Q: The target is a predicted DNA-binding protein of the MmcQ/YjbR family from Flavobacterium.

Target sequence: MDIEKIDKICKDLPHVEVEIKWKSDLVYMVARKMFCVIDLEAIPTSVAFKVSNEDFDEISTQINFKPAPYFAQHKWVTVINISEISTIELKKHIVKSYELVKAKLSKKVLRDFDQ

Starting minibinder: PVDEVRKGVTIIAKYAMIVFAPYDNKKLGEVIEDLDELFEIADKGDFRKAIEKIREIIKEAEVIAKEDKEIAGDIYTMIKMLEDLLEKVKKAVN

The predicted pose of the binder on its target:
Amino acid sequence: MDIEKIDKICKDLPHVEVEIKWKSDLVYMVARKMFCVIDLEAIPTSVAFKVSNEDFDEISTQINFKPAPYFAQHKWVTVINISEISTIELKKHIVKSYELVKAKLSKKVLRDFDQ
Amino acid sequence: PVDEVRKGVTIIAKYAMIVFAPYDNKKLGEVIEDLDELFEIADKGDFRKAIEKIREIIKEAEVIAKEDKEIAGDIYTMIKMLEDLLEKVKKAVN
């Protein structure tokens, strides 16, 4: 995986906005709510996203994964090195994160996203 | 100490975006914007101005917590993070 492929995965999802925030974080959002964050200054490049409560313990303890620093209680995990994860696997996690974040939006906002 | 303060602001700003963004609340949106401004102040190394801005954000956050008890717990968590950051910035001024 690389940044360009992550960018395409995120931008192919409906209603996604992207910003560089805090100088070096590439932040992907739906309705101003973050679901995927690339740390552009991390060496190697890392990416963080939300997982379900049920999946957190399993995913956060896999090789090349860790609980996101400071945000483990909110069920965020970090892929330590994006070059060591397949496109298929990372896409699965990013899409799930997007869906988890989208599910907390108001019903009015969700109707506006009506496909 | 610029890096340490800047990174501390980033953590608090991420917390606010993760925890508060689902709420349809104009004042919380203003807090998120003020945290981004605090980042710029900290990145420039203006620690005296950073102290003033942190105190301003804490006051704004306390008003929100008094008005909306549903989010008060999350607001007080952010306030504690800001208070811990404030102590670090005060030490960096010396």

A: All structures and binding effects here are computed and remain untested by experiment.

Q: What is the verdict on the binder mutations p.Arg6Gln/p.Ile11Leu: tighter, looser or the same?

A: About the same, by prediction, so the starting binder remains the working design. In helix 1, Gln6 removes a positive charge near target Lys23, and Leu11 reaches target Phe71 as well as Tyr70, without net benefit.

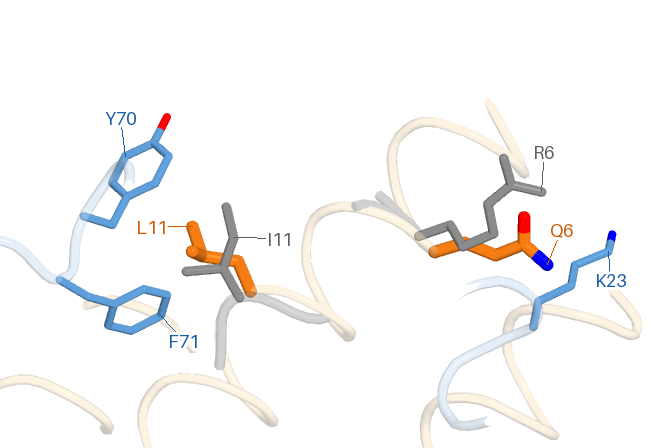
Binder p.Arg6Gln/p.Ile11Leu near target Lys23, Tyr70 and Phe71, with old side chains gray, new ones orange and target residues blue. In every panel, a dashed line is a polar contact in that particular model; the text counts only contacts that most of the models share.

Q: Does p.Ala13Leu/p.Ala21Gly weaken or strengthen the association?

A: It weakens it greatly in the model. Leu13 still lies against target Trp22, and loop residue Gly21 trades packing on target Lys33 for a backbone hydrogen bond. Binder Asp36 loses its bonds to target Lys21 and Trp22. Added bulk or a floppier loop could be responsible.

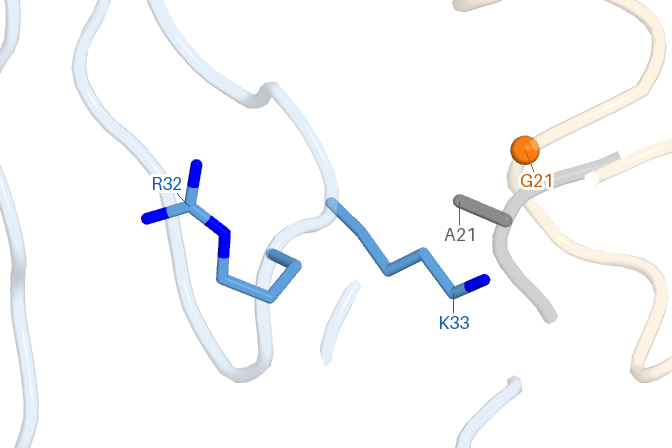
Binder p.Ala21Gly beside target Arg32 and Lys33.

Q: Could p.Phe39Met cost the binder some grip?

A: Yes, the predicted grip loosens sharply. Phe39 in helix 2 rests against target Trp22 and Lys23. Methionine keeps only Trp22, and binder Asp36 loses its hydrogen bond to that tryptophan. The rigid ring probably supports this patch better than a flexible chain.

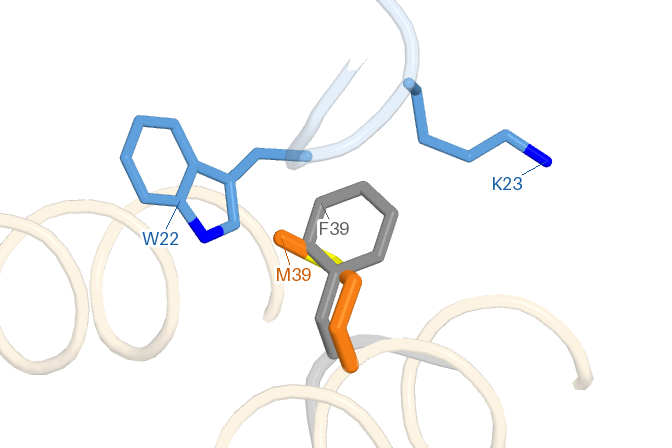
Binder p.Phe39Met beside target Trp22 and Lys23.

Q: Is p.Ile11Val/p.Asp36Arg better, worse or the same as the working design?

A: Worse, as modeled. Val11 retains target Tyr70, but Arg36 in helix 2 forfeits the salt bridge to target Lys21 and the hydrogen bond to Trp22. Charge reversal is a plausible cause, though valine may contribute.

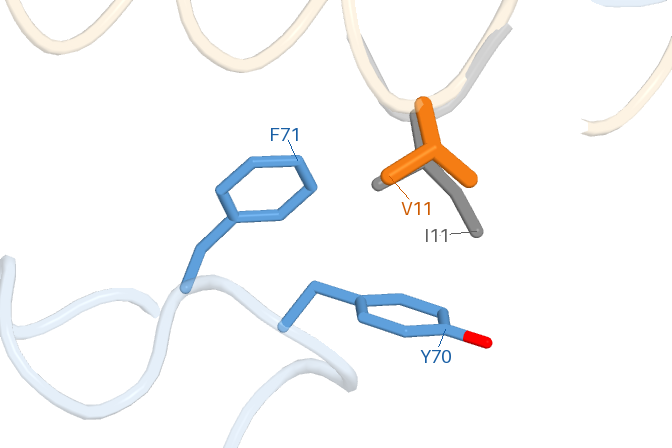
Binder p.Ile11Val near target Tyr70 and Phe71.

Q: Tighter, looser or the same with p.Thr10Phe/p.Asp43Lys?

A: Far looser, by prediction, with no reliable binding arrangement. Thr10 in helix 1 had touched target Trp22, and Asp43 in helix 2 had paired with target Lys23. Crowding, charge repulsion or both might explain it.

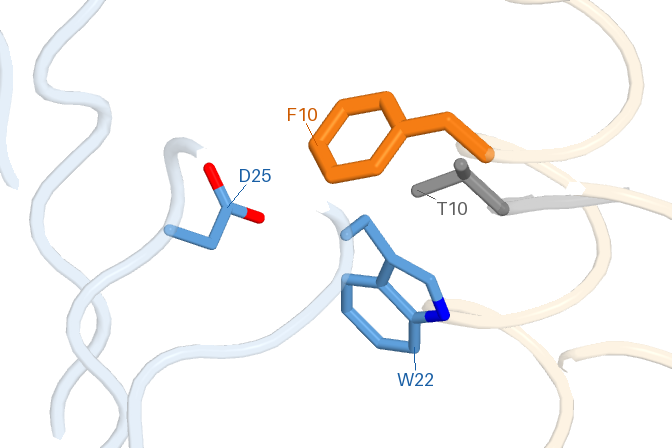
Binder p.Thr10Phe with target Trp22 and Asp25.

Q: Does p.Asp24Glu weaken or strengthen the association?

A: It strengthens it in the model, and this candidate becomes the working design. Asp24, in the loop after helix 1, had no lasting contact. The longer glutamate hydrogen-bonds to target Ser106, including its backbone, and leans on Ser106 and Val109. Whether those contacts cause the gain is uncertain.

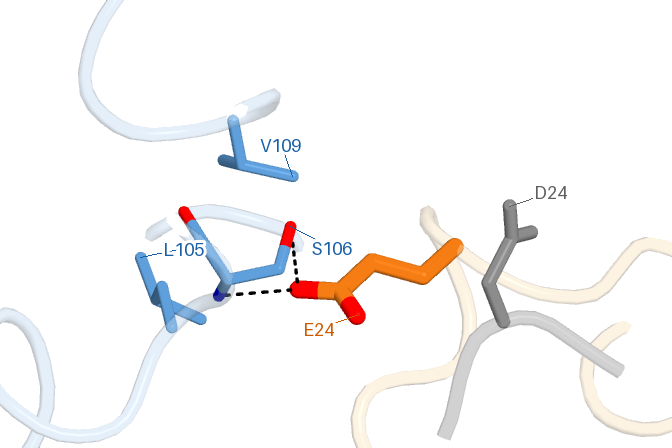
Binder p.Asp24Glu near target Leu105, Ser106 and Val109.

Q: Could p.Met17Ser cost some grip?

A: Yes, a great deal of the predicted grip. From helix 1, Met17 spans target Lys21, Trp22, Met29 and Met34. Small, polar serine reaches only Met34, probably leaving a hydrophobic hollow unfilled.

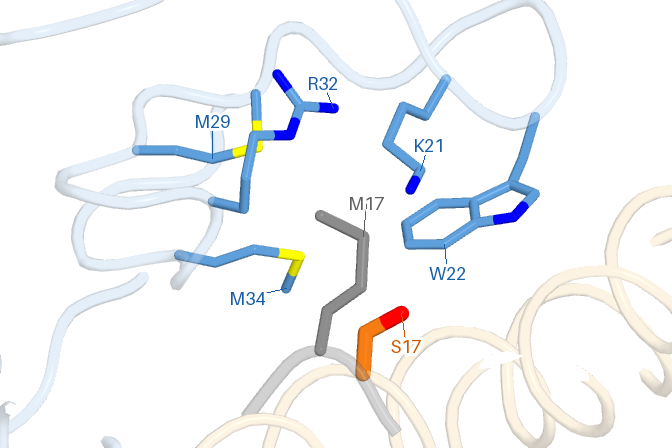
Binder p.Met17Ser among target Lys21, Trp22, Met29, Arg32 and Met34.

Q: Is p.Glu24Ser better, worse or the same?

A: Worse, by prediction. Serine loses the hydrogen bonds to target Ser106 and only grazes Val109, though that need not be the cause.

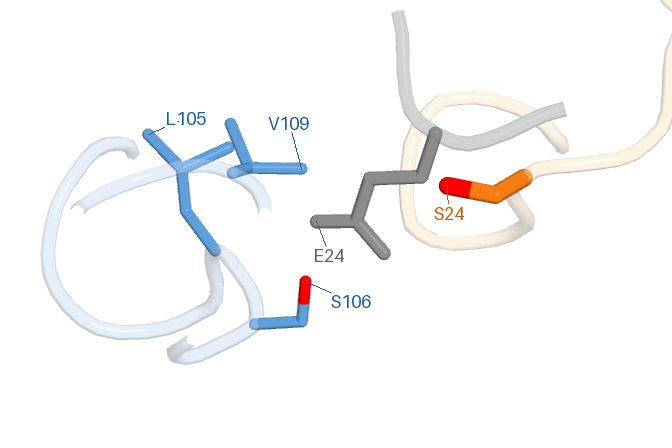
Binder p.Glu24Ser near target Leu105, Ser106 and Val109.

Q: What is the verdict on p.Ile11Val/p.Tyr23Leu?

A: Looser, as modeled. Val11 keeps target Tyr70, but loop residue Leu23 gives up the tyrosine's contacts with target Ala31 and Val109. Binder Met17 also slips off target Lys21 and Met29. Both valine candidates fare worse, but neither tests it alone.

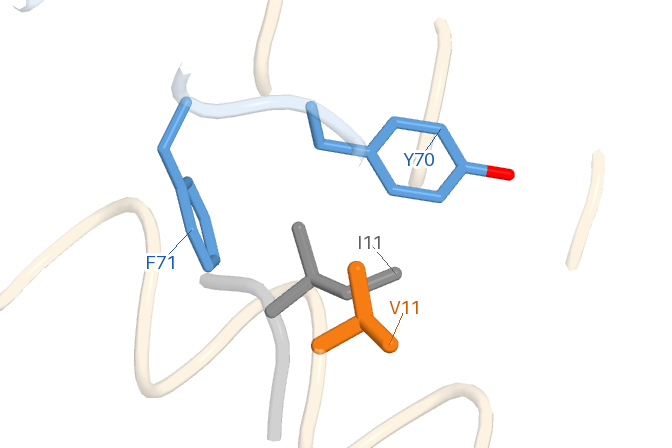
Binder p.Ile11Val beside target Tyr70 and Phe71.

Q: Does p.Glu24Ala weaken or strengthen the association?

A: Neither, by prediction, and Glu24 stays. Alanine makes no lasting contact, while binder Tyr23 gains target Lys33 and Leu105, perhaps compensating. The Ser106 bonds thus look dispensable, and reach alone cannot explain why aspartate and serine do worse.

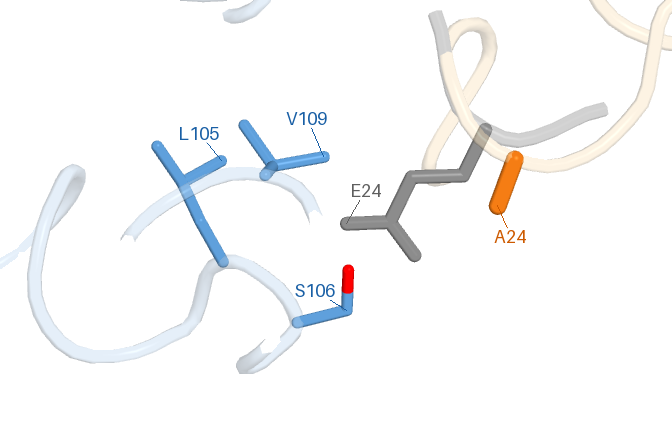
Binder p.Glu24Ala near target Leu105, Ser106 and Val109.

Q: Could p.Lys14Leu cost some grip?

A: Yes, the modeled grip loosens greatly. Lys14 in helix 1 lays its hydrocarbon stem against target Trp22, Met34 and Phe71, while its charged tip pairs with Asp25. Leucine keeps that packing and adds Val37, but loses the salt bridge, suggesting that extra hydrophobic contact cannot replace the charge.

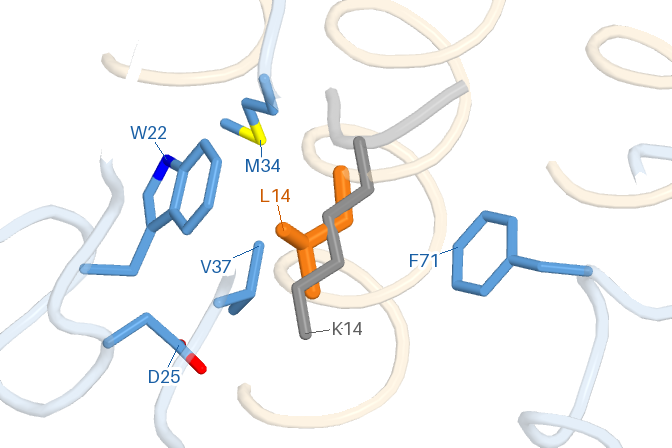
Binder p.Lys14Leu among target Trp22, Asp25, Met34, Val37 and Phe71.

Q: Is p.Lys88Glu better, worse or the same?

A: Better, by prediction, and it joins the working design. Neither residue at this helix 4 position holds onto the target, so contacts offer no explanation. Overall charge or the binder's own fold might matter.

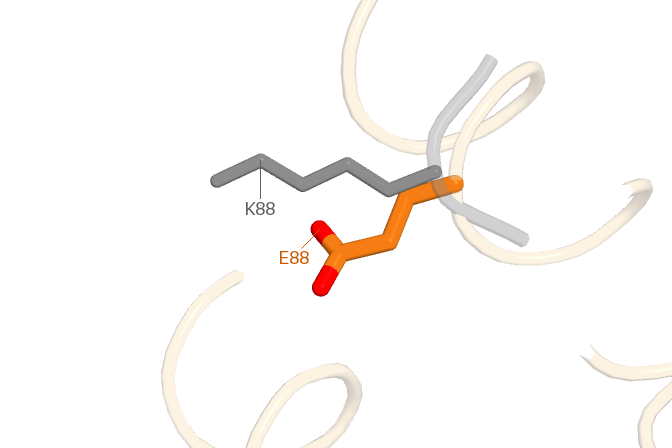
Binder p.Lys88Glu, with no target residue close enough to draw.

Q: Tighter, looser or the same with p.Met17Tyr/p.Ile18Tyr?

A: Far looser in the model. Tyr17 hydrogen-bonds to target Lys21 but loses Met29. Beside it in helix 1, Tyr18 keeps target Met34, Phe71 and Trp76 and adds Val37, but loses His74. Backbone hydrogen bonds from binder residues 18 and 20 to target Lys33 disappear. Two rings may be too bulky here.

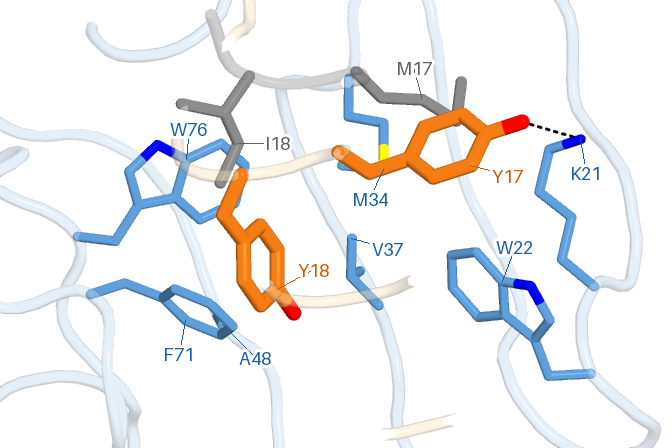
Binder p.Met17Tyr/p.Ile18Tyr among target Lys21, Trp22, Met34, Val37, Phe71 and Trp76.

Q: Does p.Tyr23Lys/p.Leu38Ala weaken or strengthen the association?

A: It strengthens it, as modeled, and both mutations enter the working design. The binder's new Lys23 keeps target Ala31 and Val109 and adds Arg32, while binder Lys7 gains target Tyr70. Position 38 in helix 2 makes no lasting contact either way. Lysine's long stem may suit this surface, but neither mutation is tested separately.

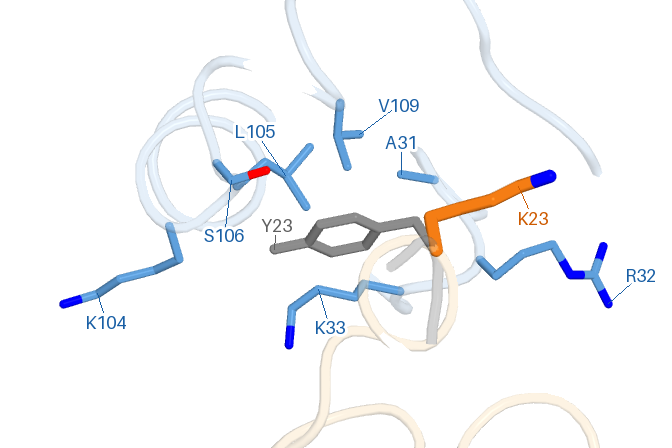
Binder p.Tyr23Lys near target Ala31, Arg32, Lys33 and Val109.

Q: Could p.Ile18Met cost some grip?

A: Yes, the predicted grip loosens. Methionine retains target Met34, Phe71 and Trp76 but loses His74, and both backbone hydrogen bonds to target Lys33 vanish. Compact, branched isoleucine probably seats the end of helix 1 better.

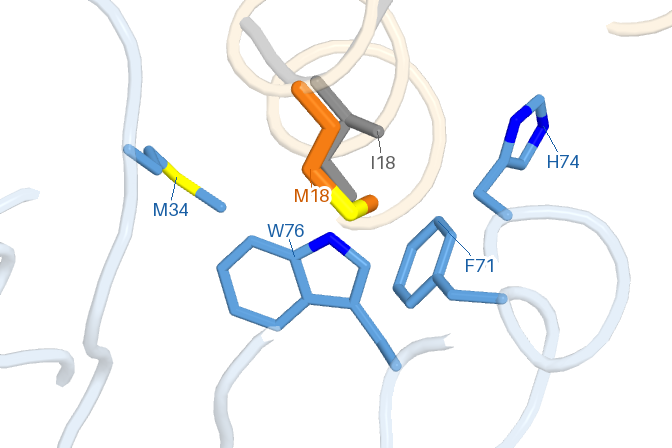
Binder p.Ile18Met among target Met34, Phe71, His74 and Trp76.

Q: Is p.Arg6Gly better, worse or the same?

A: About the same, by prediction, so Arg6 stays. Glycine removes the like charge near target Lys23, while binder Lys7 loses target Tyr70. As with glutamine, shedding that charge brings no evident gain.

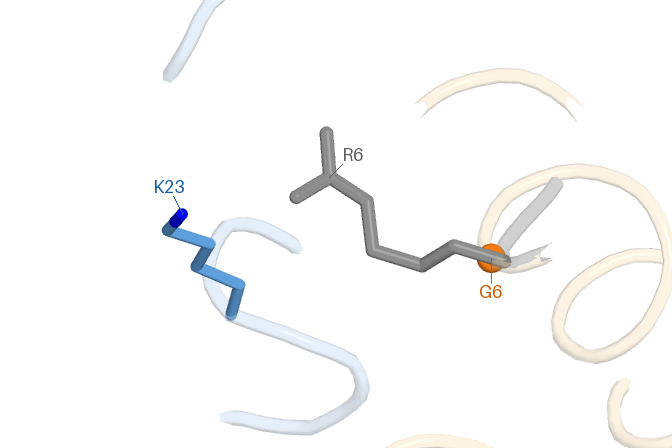
Binder p.Arg6Gly near target Lys23.

Q: Which design is best overall?

A: The one carrying p.Tyr23Lys/p.Asp24Glu/p.Leu38Ala/p.Lys88Glu, with a confidently modeled interface and far better predicted binding than the start.

Final sequence: PVDEVRKGVTIIAKYAMIVFAPKENKKLGEVIEDLDEAFEIADKGDFRKAIEKIREIIKEAEVIAKEDKEIAGDIYTMIKMLEDLLEEVKKAVN

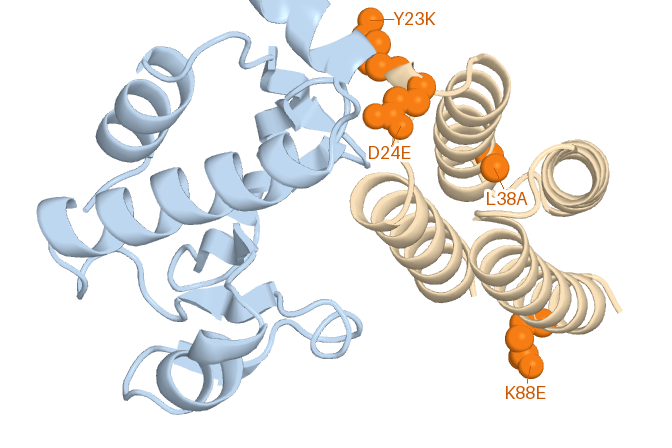
The final complex, with the target pale blue, the binder pale orange and side chains differing from the start as orange spheres.

Q: What does this target want from a binder?

A: The predictions favor closely fitted packing around target Trp22, Met34 and Phe71. On the binder, that means long, hydrophobic Met17, branched Ile18, aromatic Phe39, and Lys14, which both packs and pairs with target Asp25. They also favor keeping binder Asp36 and Asp43 opposite target Lys21 and Lys23, and small residues at 10 and 13, although these were only changed alongside other mutations.

In the binder's loop, they favor glutamate or alanine at 24 over aspartate or serine, and Lys23 in combination with Ala38. Glu88 helps for unclear reasons, and position 6 is tolerant. The models argue against shrinking Met17, putting tyrosines at both 17 and 18, swapping Ile18 or Phe39 for methionine, or giving up the salt bridges.